Minibinder design against shikimate kinase

The target was shikimate kinase from Campylobacterales.

Target sequence: MVVYDNVVLIGFMGSGKTSVGKVLARHLCKTFVDVDTVIEKEQNCSVSEIFADKGEEYFRSLEQKCINELTQNKGQVIATGGGLPIYSEISKKSLIIYIDADFDVILGRLPAKERAKRPLLHDESRAKGLFKERIGRYEELANFRVDANQSIPTFIHVALDYVLDQRVL

Starting binder: SPENMSQEEIDELLEELRRLLEEYRRMIEAGDEADEEAIERQRRRAIRAYRRLFRVPNITPEQFARLQALMRMYNALL

Predicted structure:
Amino acid sequence: MVVYDNVVLIGFMGSGKTSVGKVLARHLCKTFVDVDTVIEKEQNCSVSEIFADKGEEYFRSLEQKCINELTQNKGQVIATGGGLPIYSEISKKSLIIYIDADFDVILGRLPAKERAKRPLLHDESRAKGLFKERIGRYEELANFRVDANQSIPTFIHVALDYVLDQRVL
Amino acid sequence: SPENMSQEEIDELLEELRRLLEEYRRMIEAGDEADEEAIERQRRRAIRAYRRLFRVPNITPEQFARLQALMRMYNALL
Repeated sequence: MVVYDNVVLIGFMGSGKTSVGKVLARHLCKTFVDVDTVIEKEQNCSVSEIFADKGEEYFRSLEQKCINELTQNKGQVIATGGGLPIYSEISKKSLIIYIDADFDVILGRLPAKERAKRPLLHDESRAKGLFKERIGRYEELANFRVDANQSIPTFIHVALDYVLDQRVL
Repeated sequence: SPENMSQEEIDELLEELRRLLEEYRRMIEAGDEADEEAIERQRRRAIRAYRRLFRVPNITPEQFARLQALMRMYNALL
């Protein structure tokens, strides 16, 4: 029987990874961690500032270092940024769950305030193109895909059921 | 459907879960002589109780704390 060290949540920006991750961690008595939050605390600046000051390649190196360090621990639910699974390797001891929501559902769920914080979403054509480029890779990496087009309580129970069926430390 | 369980029924299910986990622990502690298929069946019995309790909308904070304590016990057995 395979035993996983951690749960790792992947999916496009705004798909609900943080909300799902916090609920999963609370119910499973695991530690919730958000990779972007860890990076921002260590760098003492936002992800956007890191991109502007140091560039994308540098940020991706921070992501890889962060996920490597986090996955040396156990008993976590780790939320990742939308780009992390594209550019970084995730330990095979991770139970990878893809929070799969359609692009239009993501937009409909984000308040105007939250959309304003994400400049990529101001150019919907470009954002949709990026979405389409990435979903195949999320599907390839995931141990399990959660249909997140359903109501949030509904798909959280689906994710909980799956994690409990597996063995995650 | 919401509100499917009385407070007494929730308490009974929590006590059932506790007993299932104690038996699971005893089976694991039996070591190499334990029947692995029987251990997995016992784990799945406990998981079915967890799944019911996760869906209870009227669980109290005190009952949820008990559920979390049992989840920590389960995690320690993995």

Every structure was computed, and every verdict on binding came from a predicted score for the interface rather than a measurement.

1. Arg43→Glu/Tyr50→Phe/Met71→Ile/Asn75→Asp was far inferior to the starting binder by the score. No reliable complex emerged, leaving only the old contacts as clues. On the binder's second helix, Arg43 had hydrogen-bonded to the backbone of target Leu164 and Asp165; on its third, Met71 and Asn75 had engaged target Leu28. Carboxylates cannot donate hydrogen bonds to backbone carbonyls, which may explain part of the loss.

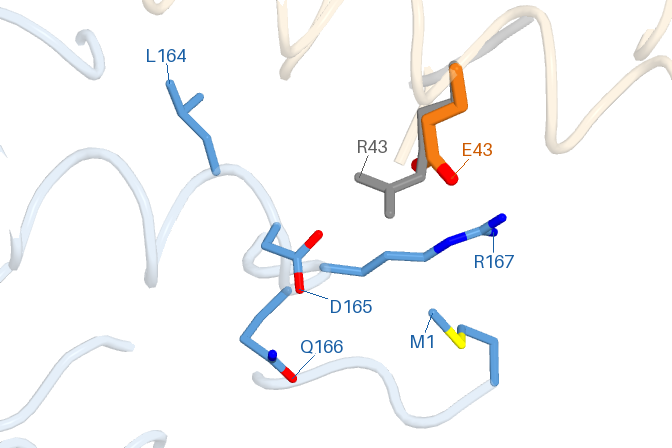
Arg43→Glu near target Leu164, Asp165 and Arg167, with the variant overlaid on the earlier pose, the old side chain gray, the new one orange and target residues blue. In every panel, a dashed line is a polar contact in that particular model; the description keeps to bonds found in a majority of the models.

2. Phe54→Trp/Arg72→Gly/Asn75→Leu/Leu78→Arg was predicted to diminish binding sharply. On the second helix, Phe54 had rested against target His27, Leu160 and Leu164, whereas the larger tryptophan met His157, Leu160 and Asp161. Glycine nearly lost touch with target Cys29, and leucine gave up the hydrogen bond to target Leu28. The binder's terminal Arg78 added hydrogen bonds to target Asp165 and Arg167, apparently too little compensation.

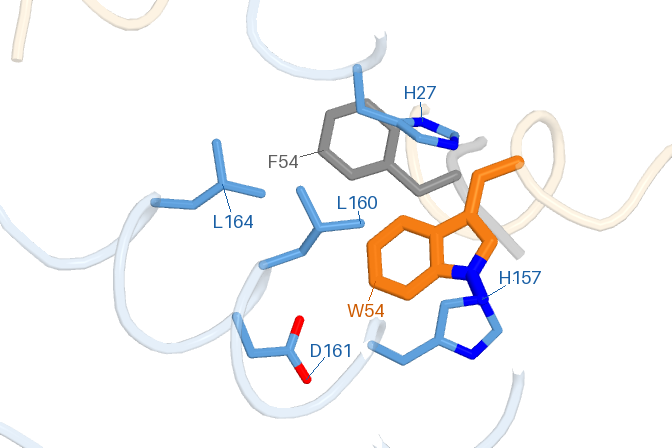
Phe54→Trp among target His27, His157, Leu160, Asp161 and Leu164.

3. Ile47→Glu/Arg55→Thr scored far below the starting design. Both edits lay on the second helix, where Ile47 had covered target Leu164 and Arg55 had formed a salt bridge with target Asp161. The binder docked differently, with Glu47 against target Cys29 and Thr55 grazing target Arg167 and Leu169. Losing a hydrophobic contact and a charge pair together plausibly undermined the original arrangement.

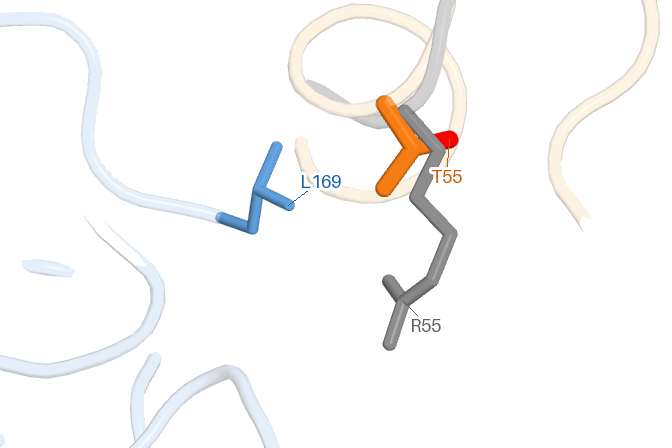
Arg55→Thr near target Leu169, with the old binder superimposed on the new pose.

4. Glu40→Ala/Arg43→Glu/Tyr50→Arg/Phe54→Arg was predicted to diminish binding greatly. It yielded no trustworthy model of the complex. Alanine could not reproduce Glu40's salt bridge with target Arg167, position 43 again turned acidic, and a charged side chain replaced the ring that had covered target Leu160 and Leu164. Any of these could have been costly.

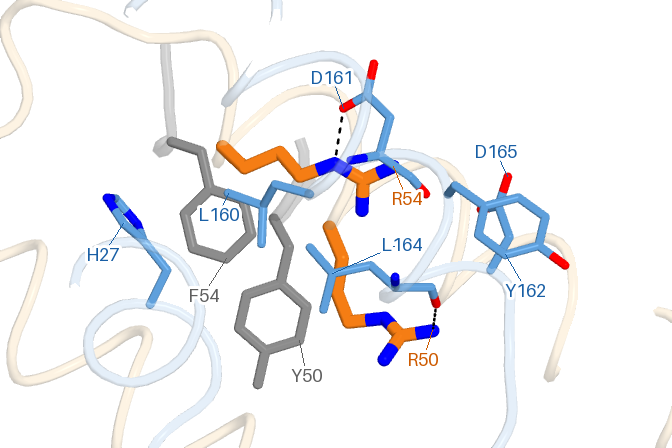
Phe54→Arg and Tyr50→Arg with target His27, Leu160, Asp161 and Leu164.

5. With Glu40→Trp/Tyr50→Trp/Phe64→Thr/Tyr74→Asn, the variant was much inferior by the score. The binder shifted to another pose, in which Trp40 lay against target Val3 and Arg167 through Leu169, and Trp50 reached target Arg26 and Cys29. On the third helix, Phe64 had leaned on target Arg26 and His27, but threonine found no lasting partner. The new aromatic contacts did not appear to replace what was lost.

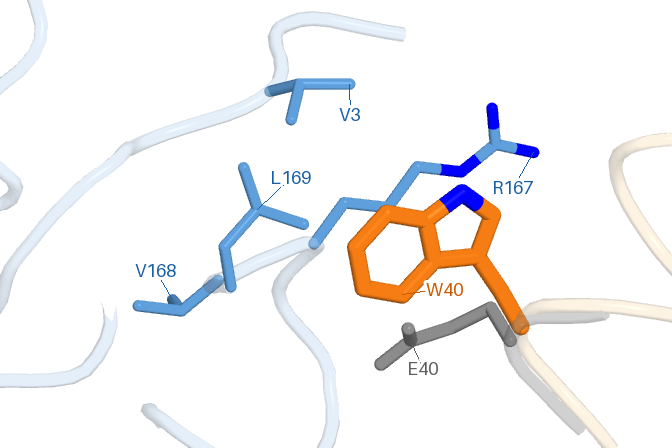
Glu40→Trp beside target Val3, Arg167, Val168 and Leu169, with the old binder placed on the new pose.

6. Tyr24→Glu/Tyr74→Arg left predicted binding essentially unchanged, and the starting binder remained the best design so far. Tyr24, on the first helix, had only brushed target Arg167, and glutamate made no stable contact. Tyr74, on the third, had skimmed target Leu164, while arginine hydrogen-bonded to its backbone. Both positions seemed peripheral, and the added bond brought no net gain.

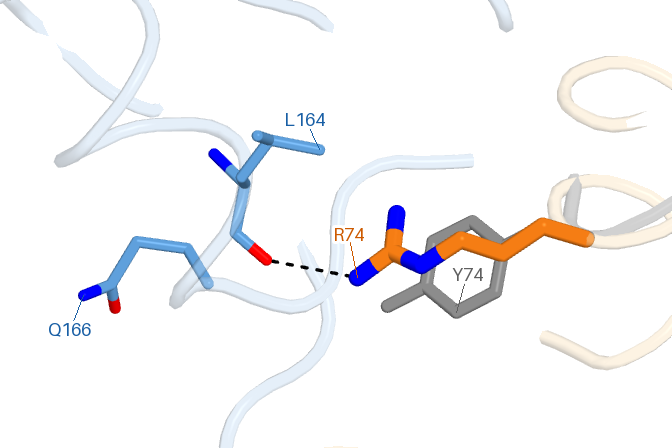
Tyr74→Arg next to target Leu164 and Gln166.

7. Arg51→Glu/Phe64→Val/Gln68→Asn/Tyr74→Trp was predicted to diminish binding severely. The complex could not be modelled with confidence. Arg51, on the second helix, had paired with target Asp161, which a glutamate would be expected to repel. On the third helix, valine removed a ring, and the shorter asparagine may have been unable to reach the backbone of target Arg26 as Gln68 had.

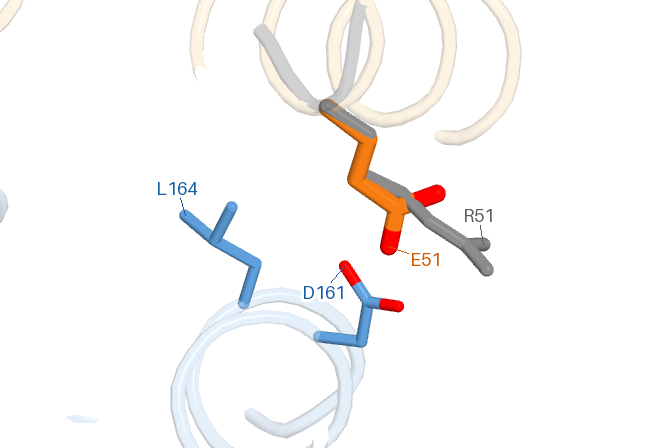
Arg51→Glu near target Asp161 and Leu164, with the variant overlaid on the earlier pose.

8. Arg43→Asp/Arg55→Lys proved far inferior by the score. Lys55 kept both of the arginine's contacts, with target His157 and Asp161. Asp43 traded a close approach of like charges for a salt bridge with target Arg167, but forfeited the backbone hydrogen bonds to target Leu164 and Asp165. The salt bridges from binder Glu40 and Arg44 also disappeared. This suggested that Arg43's network was worth more than relief from the repulsion.

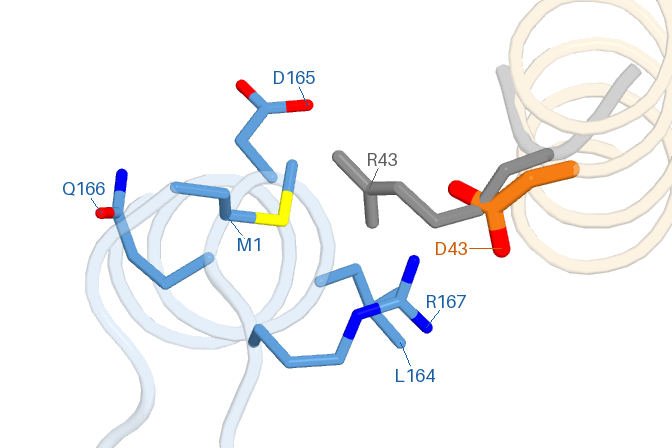
Arg43→Asp with target Met1, Leu164, Asp165, Gln166 and Arg167.

9. Ile47→Val/Tyr50→Phe was predicted to boost binding and became the best design so far. Each edit trimmed a side chain on the second helix, removing a methyl group from one and a hydroxyl from the other. Val47 still sat against target Leu164, Phe50 still only grazed it, and binder Arg44 lost its salt bridge with target Asp165. The contacts did not explain the gain, and neither edit was tested alone.

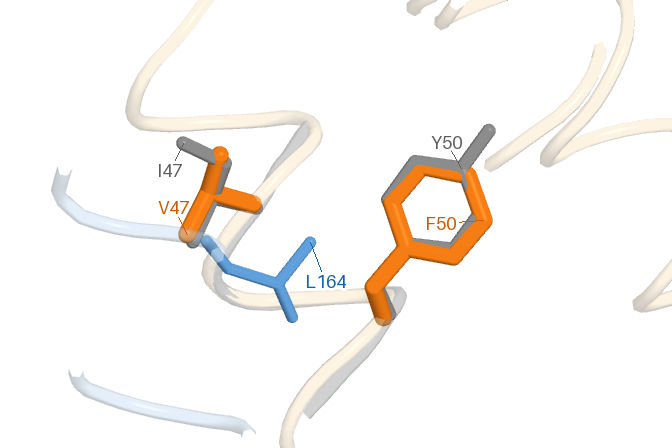
Ile47→Val and Tyr50→Phe around target Leu164.

10. Built on variant 9, Glu40→Tyr/Phe50→Leu/Arg51→Leu/Tyr74→Lys scored far lower. Leu51 lay against target His157 and Asp161 but could not form a salt bridge, and binder Arg55 lost its own bridge to that aspartate. Leu50 and Lys74 met target Leu164, while binder Phe54 parted from it. Although binder Arg43 and Arg44 gained salt bridges, the result hinted that positive charge was better placed at position 51.

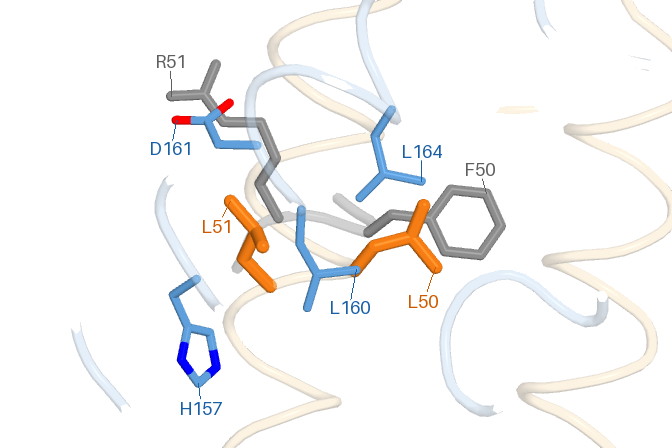
Arg51→Leu and Phe50→Leu with target His157, Leu160, Asp161 and Leu164.

11. Glu40→Asp/Phe50→Met/Phe64→Tyr/Arg72→His was about level with variant 9 by the score and was not carried forward. Tyr64 kept an aromatic ring against target His27 and added a hydrogen bond to it. Asp40, Met50 and His72 contacted target Met1, Leu164 and Cys29, respectively. These edits largely preserved either chemical character or an existing contact, which may be why the set was tolerated.

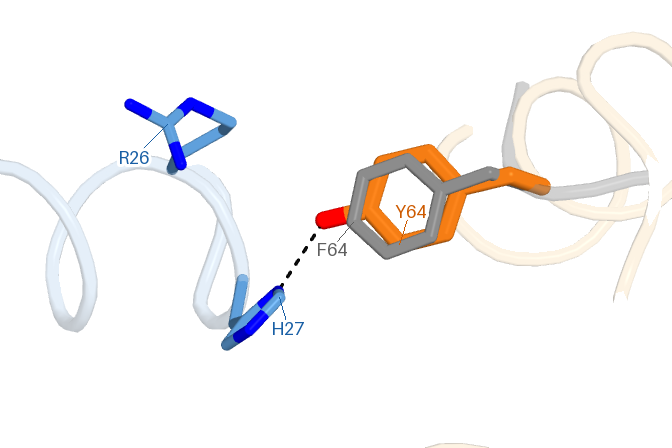
Phe64→Tyr beside target Arg26 and His27.

12. For Glu40→Trp/Gln68→Met/Met71→Leu/Arg72→Asn, predicted binding fell steeply. No dependable docking arrangement was found. Three edits struck the third helix, where Gln68, Met71 and Arg72 had all touched target Cys29. Methionine lacked the amide that had bonded to the backbone of target Arg26, and branched leucine may have fitted less readily than flexible Met71 among target Leu28, Cys29 and Leu164.

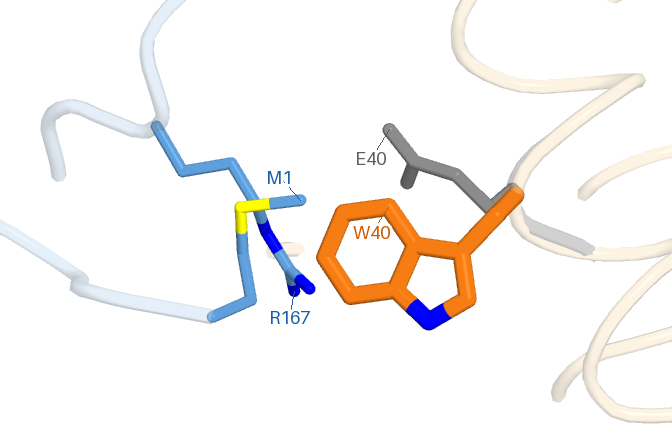
Glu40→Trp near target Met1 and Arg167, with the variant superimposed on the earlier pose.

13. Arg55→His/Gln68→Ile/Tyr74→Met/Leu78→Ile was greatly inferior to variant 9 by the score. Here too the binder's placement was uncertain. Tyr74 and Leu78 had made only glancing contacts, whereas Arg55 had paired with target Asp161 and Gln68 had hydrogen-bonded to target Arg26. Isoleucine could not supply that hydrogen bond, making position 68 a reasonable suspect, though it was not isolated.

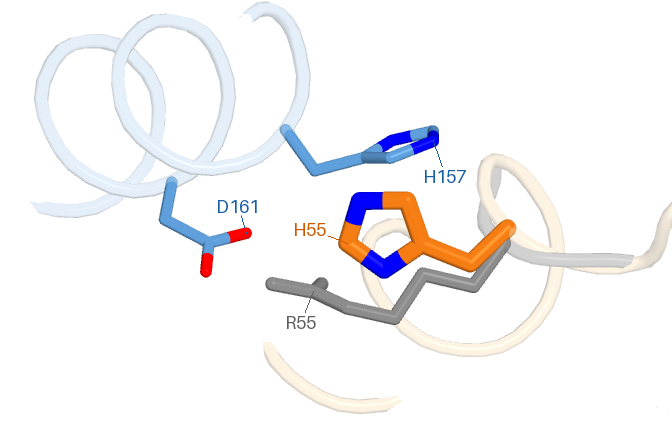
Arg55→His near target His157 and Asp161, with the variant set onto the earlier pose.

14. Pro2→Phe/Met5→Leu/Glu33→Ala/Arg51→Lys was superior by the score and replaced variant 9 as the best design so far. In the binder's N-terminal loop, Pro2 had made no consistent contact, but phenylalanine settled against target Pro153 and His157. Lys51 stayed against target Asp161 while moving its salt bridge to target Asp165, and binder Phe54 gained a backbone hydrogen bond to target His157. Leu5 and Ala33, both in loops, had no steady partners. The extended interface and the new charge pairing were both plausible contributors.

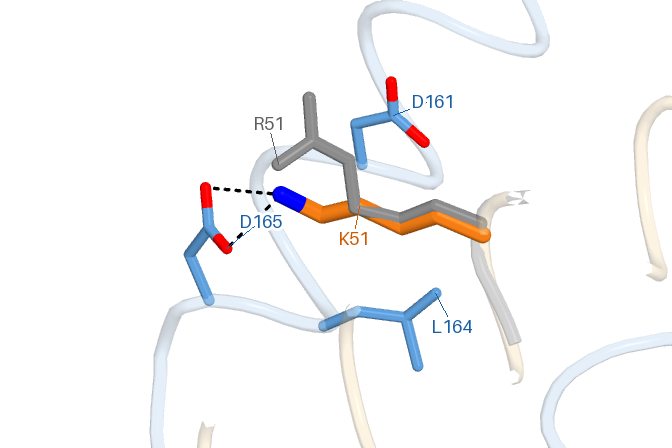
Arg51→Lys with target Asp161, Leu164 and Asp165.

15. Applied to variant 14, Phe2→Tyr/Glu40→Tyr/Val47→Gly/Arg72→Ser was predicted to diminish binding. Tyr2 kept target His157 but lost Pro153, and Tyr40 gave up the salt bridge that Glu40 made with target Arg167 in variant 14. Gly47 and Ser72 scarcely reached target Leu164 and Cys29, and binder Arg43 lost both backbone hydrogen bonds. Thinner packing probably contributed, despite new contacts from binder Arg44 and Phe50.

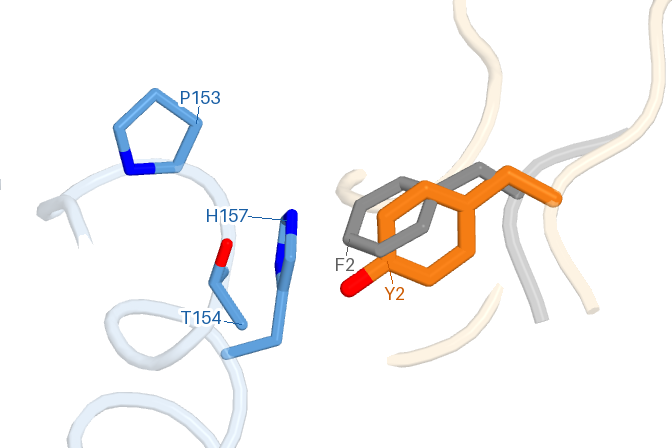
Phe2→Tyr beside target Pro153, Thr154 and His157.

16. Phe2→Leu/Val47→Leu/Arg55→Glu/Tyr74→Leu came out inferior to variant 14 by the score. Leu47 and Leu74 roughly preserved the earlier contacts with target Leu164. However, Leu2 did not hold on to target Pro153 or His157, and Glu55 put a negative charge next to target Asp161 where a salt bridge had been. The lost ring and the repulsion were the likeliest causes.

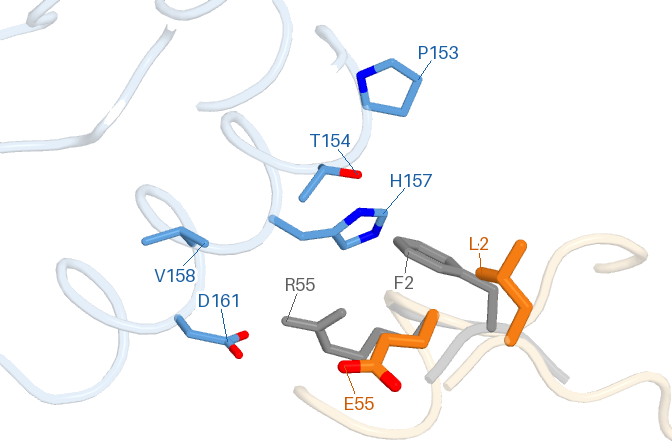
Arg55→Glu and Phe2→Leu with target Pro153, His157 and Asp161.

17. Arg55→His/Asn75→Ser made no appreciable difference to the score, so variant 14 was retained. His55 stayed against target His157 and replaced the salt bridge to target Asp161 with a hydrogen bond. Ser75 lost the backbone hydrogen bond to target Leu28 and only brushed that residue. Neither original interaction therefore seemed essential here, which also suggested that histidine alone did not account for the loss in variant 13.

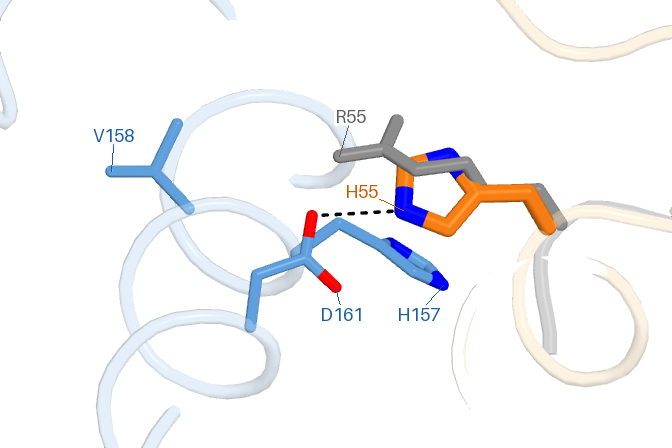
Arg55→His with target His157, Val158 and Asp161.

The best design overall was variant 14, which was predicted to bind better than the starting binder and had a confidently modelled interface. It carried Pro2→Phe/Met5→Leu/Glu33→Ala/Ile47→Val/Tyr50→Phe/Arg51→Lys.

Final binder: SFENLSQEEIDELLEELRRLLEEYRRMIEAGDAADEEAIERQRRRAVRAFKRLFRVPNITPEQFARLQALMRMYNALL

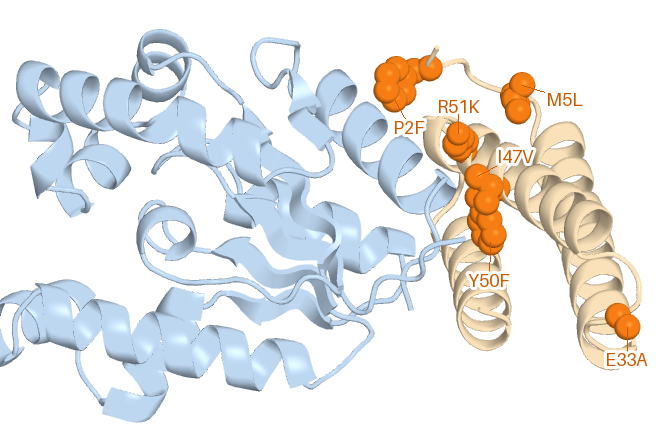
The whole final complex, with the target pale blue, the binder pale orange and side chains that differ from the start shown as orange spheres.

Because edits always came in groups, the lessons for single positions remained inferences. The predictions favored a binder whose second helix combined hydrophobic packing with positive charge. Val47 and Phe54 covered target Leu164, with Phe54 also reaching target Leu160 and His27. Lys51 and Arg55 paired with target Asp165 and Asp161, although a hydrogen-bonding histidine was tolerated at 55. Arg43 bonded to the target backbone despite lying near target Arg167, whose charge was met by binder Glu40.

Against target Arg26 through Cys29, the predictions favored an aromatic ring at binder position 64, glutamine at 68, methionine at 71 and a sizeable side chain such as arginine or histidine at 72. Phenylalanine at binder position 2 extended the interface to target Pro153 and His157, while positions 24, 74 and 75 accepted some change.

The changes to avoid, judging by the lower-scoring variants, were acids at binder positions 43, 47, 51 and 55, bulky aromatics at 40, tryptophan or arginine at 54, small side chains at 64, and any of the tested replacements for Gln68 or Met71.